Substitutions in an antibody Fv against an ArsR family regulator

The target was an ArsR family transcriptional regulator from Candidatus Verstraetearchaeota.

Target sequence: MDDKEFSNVAPLDLVILDLLRKKDGSLKDNELFEMLKTMIKDISYSKLNKALMKLELRGKINVSSLKKERLITLKSKEA

Starting heavy and light chains, each numbered sequentially: VH: QVQLQQSAAELARPGASVKMSCKASGYTFTYFDMHWVKQRPGQGLEWIGYIEIENGNTEYNQNFKDKTTLTADKSSSTAYMQLNSLTSEDSAVYYCARDRFAVPFSYWGQGTLVTVSA VL: DIVLTQSPASLAVSLGQRATISCRASESVSDDGINLLNWFQQTPGQPPKLLIYGGSRLASGVPARFSGSGSGTDFSLNIHPMEEDDTAMYFCQQSLSSPYTFGGGTKLEIK

Predicted starting complex, target first:
Amino acid sequence: MDDKEFSNVAPLDLVILDLLRKKDGSLKDNELFEMLKTMIKDISYSKLNKALMKLELRGKINVSSLKKERLITLKSKEA
Amino acid sequence: QVQLQQSAAELARPGASVKMSCKASGYTFTYFDMHWVKQRPGQGLEWIGYIEIENGNTEYNQNFKDKTTLTADKSSSTAYMQLNSLTSEDSAVYYCARDRFAVPFSYWGQGTLVTVSA
Amino acid sequence: DIVLTQSPASLAVSLGQRATISCRASESVSDDGINLLNWFQQTPGQPPKLLIYGGSRLASGVPARFSGSGSGTDFSLNIHPMEEDDTAMYFCQQSLSSPYTFGGGTKLEIK
């Protein structure tokens, strides 16, 4: 058993959700990436995309196109 | 609008090497990994590996680790796969594929046929 | 490696009827309540086309007559009603852990 199993469980997904909450529920992917670079040593778009895929599948976020960028929003059922 | 244009079919002898290309257009090349998939005629699909375009890091299926080298040229928006020490088992169609946002393997190239014959 | 076993290997279905293709994984392809299991369609001479991701989510532009279900190790692709254009090979694929393995494929035909 190696560090990857323990270190990968919570931080990135939870950090993304926390940052989205702090930014009024939405962020562009480049804004999110720049914030993550200050917090996580080895962040990459590959890791970000994998985390976003899992969060979207869990119904926590929506990822949509905005010109040449992606807009990431917290998913809500409220009117 | 997203396109992955692969290089032409290759005919090679056993023991040789081939290097094929996958030219990307219609998106920011460095934002997405490029995956490669093998399909022998009339058979299933086998994942080869991917390259993180941004930093050049690679991950390989262990069956292809000593067979293949994945690279990319950011300036030409082109990913490459080199196959070494070719045998008849390497005769196949090779695809490049990219994710669409959080949706896996949404875009595929048209494939490059490699034929290895003595 | 996670082995994906598809059944049947070949299936013939009358127009308008239901086709069901199974994919069984050698270990769970679920992670924290999500299924990392995808389905692809491939017609001869064409690259694979994504149909279903996340076990049950329709890819963009895929008709609603395609559906996916299952969790853990057991998954199904359903096509109802069967149409002529659905004659193809179908593959499941797991994206939970490297290497991202594919099932052996199911050939689906009319009749």

All structures and changes in binding described here were predicted computationally, and none was confirmed by measurement.

In round 1, heavy F101N with light R57K produced tighter predicted binding than the starting design. Heavy Phe101 had rested against target Val63, Ser65 and Arg70, whereas the smaller asparagine kept only Val63. Light Lys57 still lay against target Leu57 but lacked the arginine's hydrogen bonds to the target backbone. Heavy Ala102 gained contact with target Glu56, yet the changes were mostly losses and did not readily explain the improvement. This design became the reference.

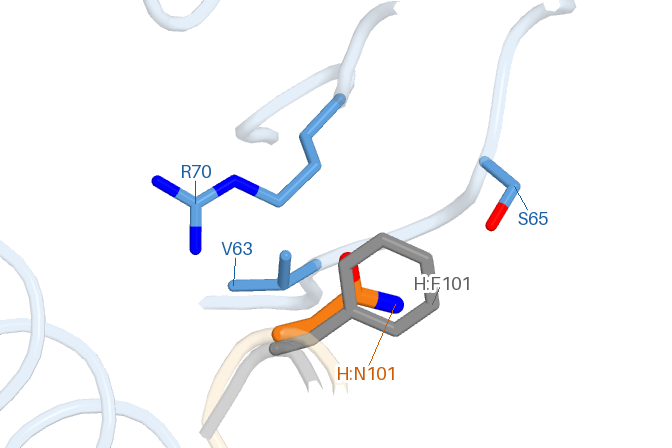
Heavy F101N near target Val63, Ser65 and Arg70, with the old side chain gray, the new one orange and target residues blue. The close-ups each come from a single predicted structure, whose polar contacts are dashed; the text counts only contacts that most of the models share.

In round 2, the model said heavy Y31D with heavy D33V greatly weakened the interface. In the reference, heavy Tyr31 leaned on target Tyr45, and heavy Asp33 hydrogen-bonded to target Ser46. The variant could not be placed reliably, so its contacts were unknown.

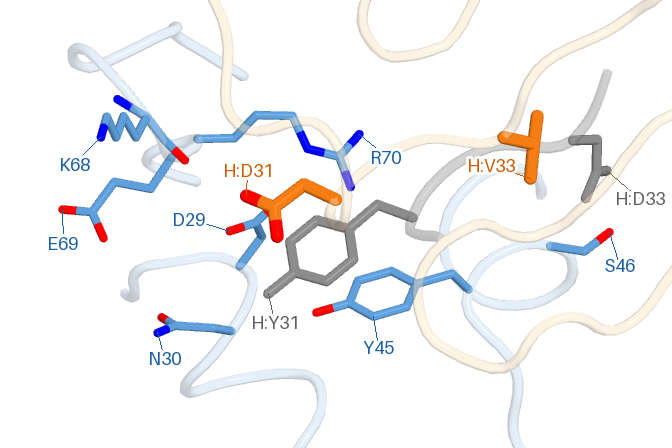
Heavy Y31D and D33V, with target residues including Asp29, Tyr45 and Ser46.

The light D31W mutant of round 3 was expected to bind far less avidly than the reference. Light Asp31 had formed salt bridges with target Lys54 and Arg58. No dependable structure emerged, but a bulky, neutral tryptophan cannot pair with those charges, which plausibly contributed.

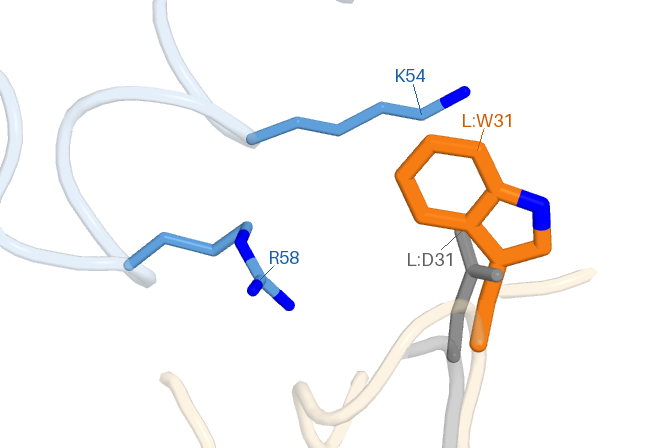
Light D31W beside target Lys54 and Arg58.

Round 4 combined heavy T30I with light G54R, and the computed verdict was a greatly impaired binder. Heavy Thr30 had only grazed target Tyr45, as light Gly54 had target Leu57. There may have been no room for arginine in place of glycine, but the variant's placement was uncertain and neither substitution was tested alone.

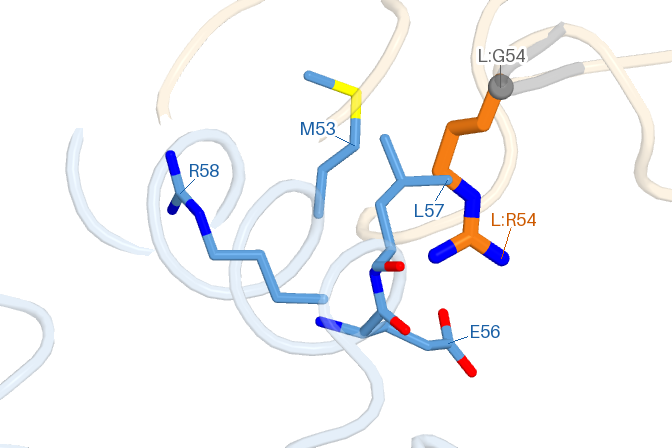
Light G54R laid onto the earlier design's pose, near target Met53, Glu56, Leu57 and Arg58.

In round 5, heavy E54D, light D31Y and light L36W produced looser predicted binding than the reference. Heavy Asp54 kept the hydrogen bond to the backbone of target Tyr45, and light Trp36 settled against target Met53 and Lys54. Light Tyr31, however, made no lasting contact. Losing the aspartate's salt bridges probably outweighed the added packing, even though light Asp32 now paired with target Lys54.

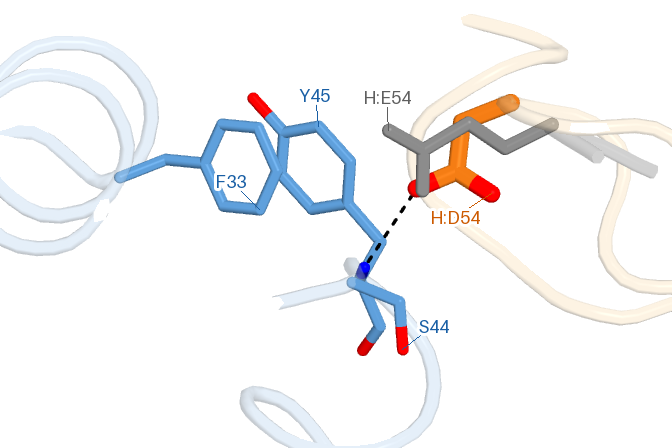
Heavy E54D beside target Phe33, Ser44 and Tyr45.

For round 6, the model indicated that heavy Y31E with light D31N weakened the interface. The pair removed the ring that met target Tyr45 and the charge that attracted target Lys54 and Arg58. Either loss could have mattered, and there was no trustworthy structure to consult.

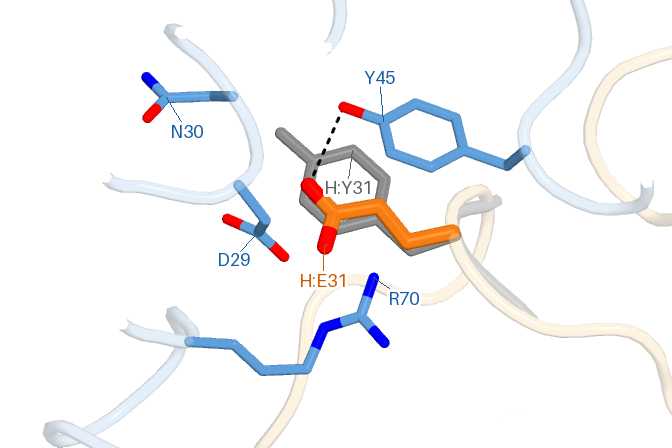
Heavy Y31E near target Asp29, Asn30, Tyr45 and Arg70.

Round 7's heavy Y31R mutant was expected to bind more avidly than the reference. Arginine preserved the tyrosine's contact with target Tyr45 and the backbone hydrogen bond to target Asn49. It added a hydrogen bond to that same Tyr45 and salt bridges with target Asp29 and Glu69. Its long stem apparently supplied packing while its positive tip reached an acidic patch, which might also have repelled the acids tried here earlier. Heavy Y31R joined the reference.

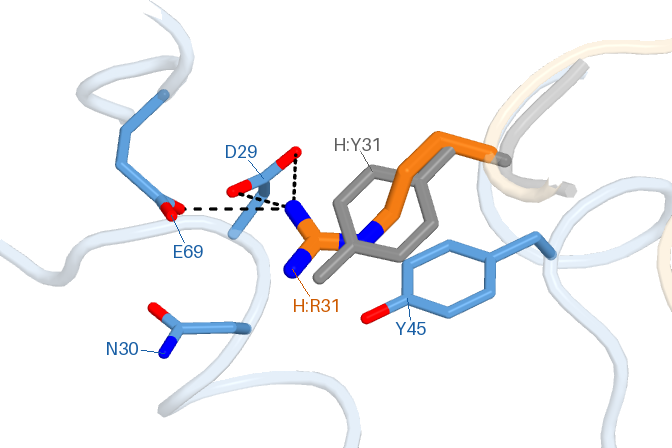
Heavy Y31R with target Asp29, Asn30, Tyr45 and Glu69.

Round 8 tried light D31W on the new reference, and the predicted verdict was an impaired binder. Tryptophan lay against target Lys54, but the salt bridges and the backbone hydrogen bond to target Arg58 disappeared. New packing between light Asp32 and target Arg58 seemingly could not compensate.

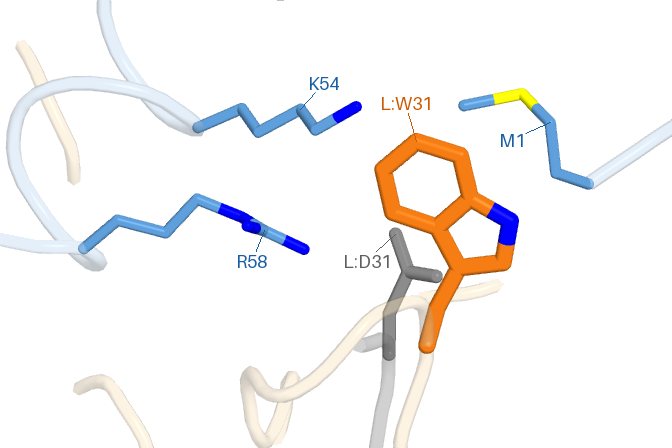
Light D31W with target Met1, Lys54 and Arg58.

In round 9, heavy D33L produced much looser predicted binding than the reference. Leucine still touched target Ser46 but could not hydrogen-bond to it. Hydrogen bonds also vanished from heavy Tyr50 to target Lys50, heavy Glu54 to target Tyr45, and light Asp31 to target Arg58. Such scattered losses suggested that heavy Asp33 helped seat the whole antibody.

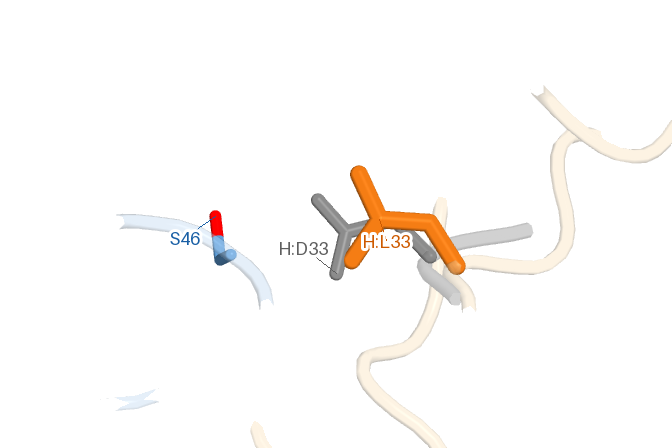
Heavy D33L beside target Ser46.

In round 10, the model said heavy D33L with light S95Q greatly weakened the interface. Light Gln95 brushed target Met53, and heavy Tyr50 switched its hydrogen bond from target Lys50 to Ser46. Heavy Leu33 again lacked the aspartate's bond, while backbone hydrogen bonds involving target Tyr45 and Asn49 were lost. Given round 9, the leucine was the likely cause.

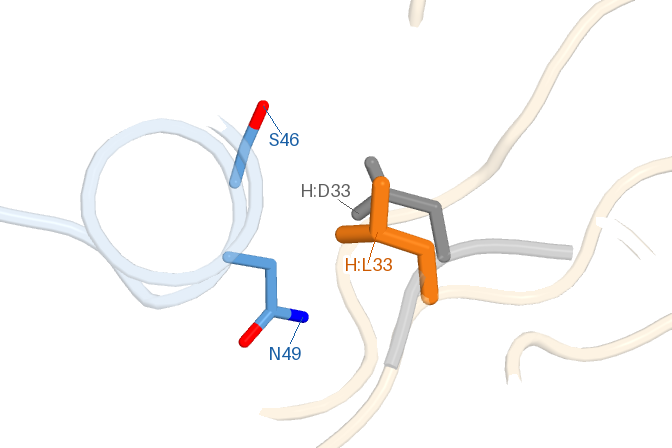
Heavy D33L with target Ser46 and Asn49.

For heavy N55D in round 11, the computed verdict was an impaired binder. Both asparagine and aspartate merely skimmed target Ser44, so the contacts did not explain the result. Extra negative charge near heavy Glu52 and Glu54 may have been unfavorable.

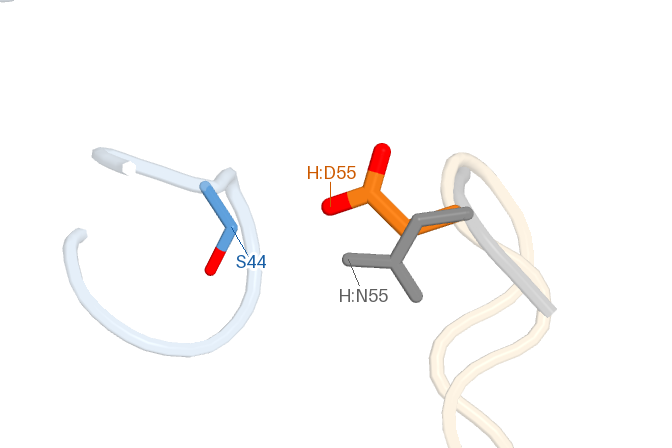
Heavy N55D beside target Ser44.

In round 12, heavy T30A, heavy D33Q and light K57D produced much looser predicted binding than the reference. Heavy Ala30 lost a marginal contact, and light Asp57 scarcely reached target Leu57. Heavy Gln33 kept the hydrogen bond to target Ser46, yet heavy Tyr50 lost its bond to target Lys50, and light Asp31 its bonds to target Arg58. Aspartate's length or charge may therefore have mattered at heavy position 33, although the accompanying substitutions clouded that inference.

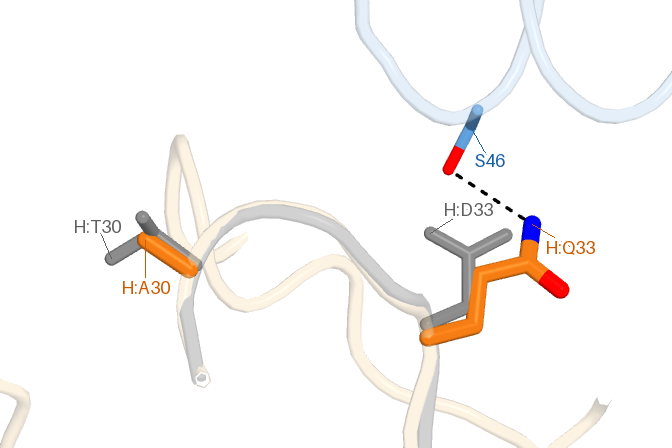
Heavy D33Q and T30A with target Ser46.

In round 13, the model found that heavy F32N sharply weakened the interface. Phenylalanine had rested against target Arg70, whereas asparagine only grazed target Asn49. Heavy Asn101 gained a hydrogen bond to target Ser65, but this apparently could not replace the broad face that an aromatic ring offers an arginine.

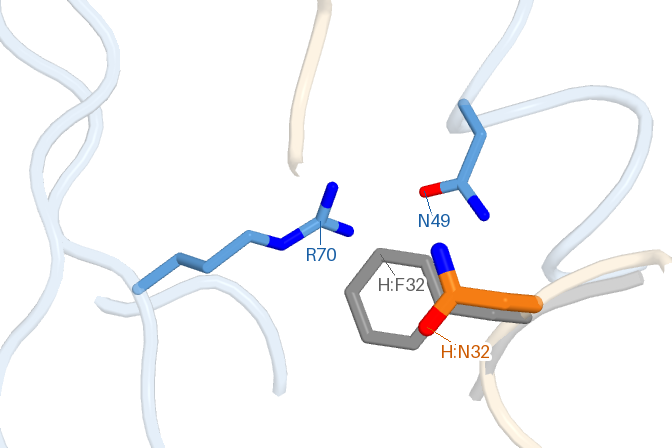
Heavy F32N near target Asn49 and Arg70.

The heavy N101I mutant of round 14 was expected to bind less avidly than the reference. Contact shifted from target Val63 to Arg70. Together with round 1, this hinted that a small polar side chain suited the position better than a hydrophobic one.

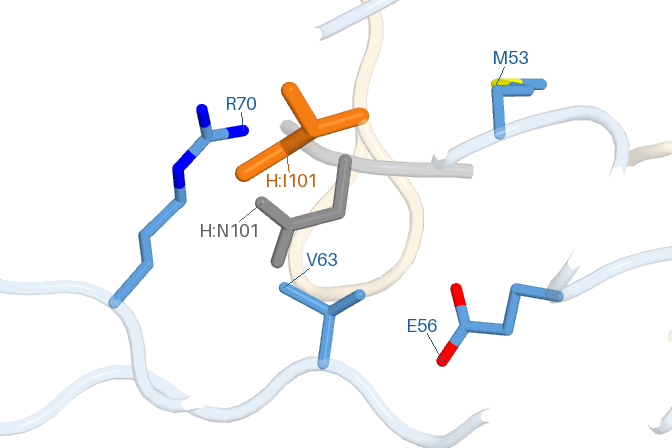
Heavy N101I with target Met53, Glu56, Val63 and Arg70.

Round 15 combined heavy Y27Q, heavy E54Q and light S95Q, and the predicted verdict was a greatly improved binder. Heavy position 27 made no stable target contact before or after, and light Gln95 just reached target Met53. Heavy Gln54 shed a negative charge and the contact with target Ser44 but retained its hold on target Tyr45. Elsewhere, heavy Asn101 gained contact with target Ser64, a hydrogen bond to Ser65 and a backbone hydrogen bond to Arg70, while light Lys57 left target Leu57. The gain may thus have been indirect, and no single substitution could be credited. All three were kept.

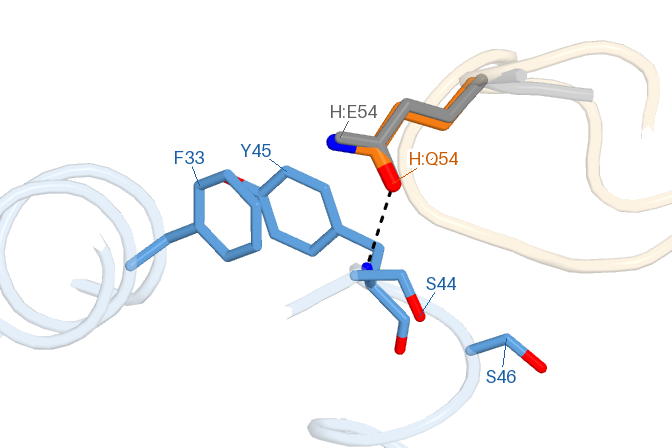
Heavy E54Q beside target Phe33, Ser44, Tyr45 and Ser46.

This design was the best overall and was predicted to bind far better than the start. It carried heavy Y27Q, Y31R, E54Q and F101N with light R57K and S95Q.

Final sequences: VH: QVQLQQSAAELARPGASVKMSCKASGQTFTRFDMHWVKQRPGQGLEWIGYIEIQNGNTEYNQNFKDKTTLTADKSSSTAYMQLNSLTSEDSAVYYCARDRNAVPFSYWGQGTLVTVSA VL: DIVLTQSPASLAVSLGQRATISCRASESVSDDGINLLNWFQQTPGQPPKLLIYGGSKLASGVPARFSGSGSGTDFSLNIHPMEEDDTAMYFCQQQLSSPYTFGGGTKLEIK

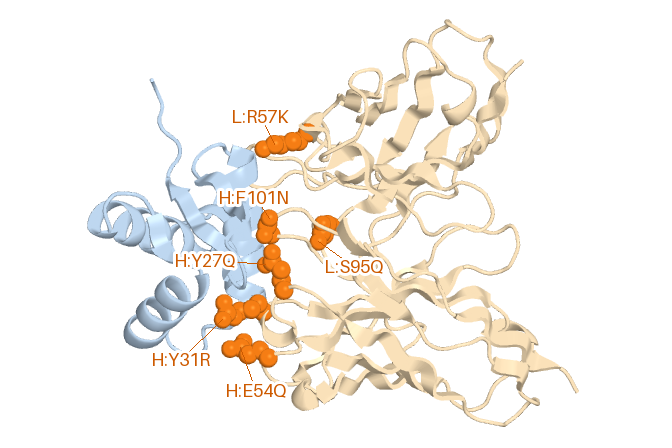
The final complex, with the target pale blue, the binder pale orange and side chains that differ from the start as orange spheres.

For this target, the predictions favored matched charges: arginine at heavy 31 for target Asp29 and Glu69, and aspartates at light 31 and 32 for target Lys54 and Arg58. They also favored aspartate at heavy 33 for target Ser46, an aromatic ring at heavy 32 for target Arg70, and a small polar residue at heavy 101 along target Val63 to Ser65. Heavy Pro104, light Ile34 and light Tyr53, never varied, supplied nonpolar contact around target Met53 and Leu57, while the three glutamines were supported only as a set. The predictions argued against replacing light Asp31, heavy Phe32 or heavy Asp33, and against aspartate at heavy 55. Less certainly, they disfavored an acid at heavy 31 and a large side chain at light 54.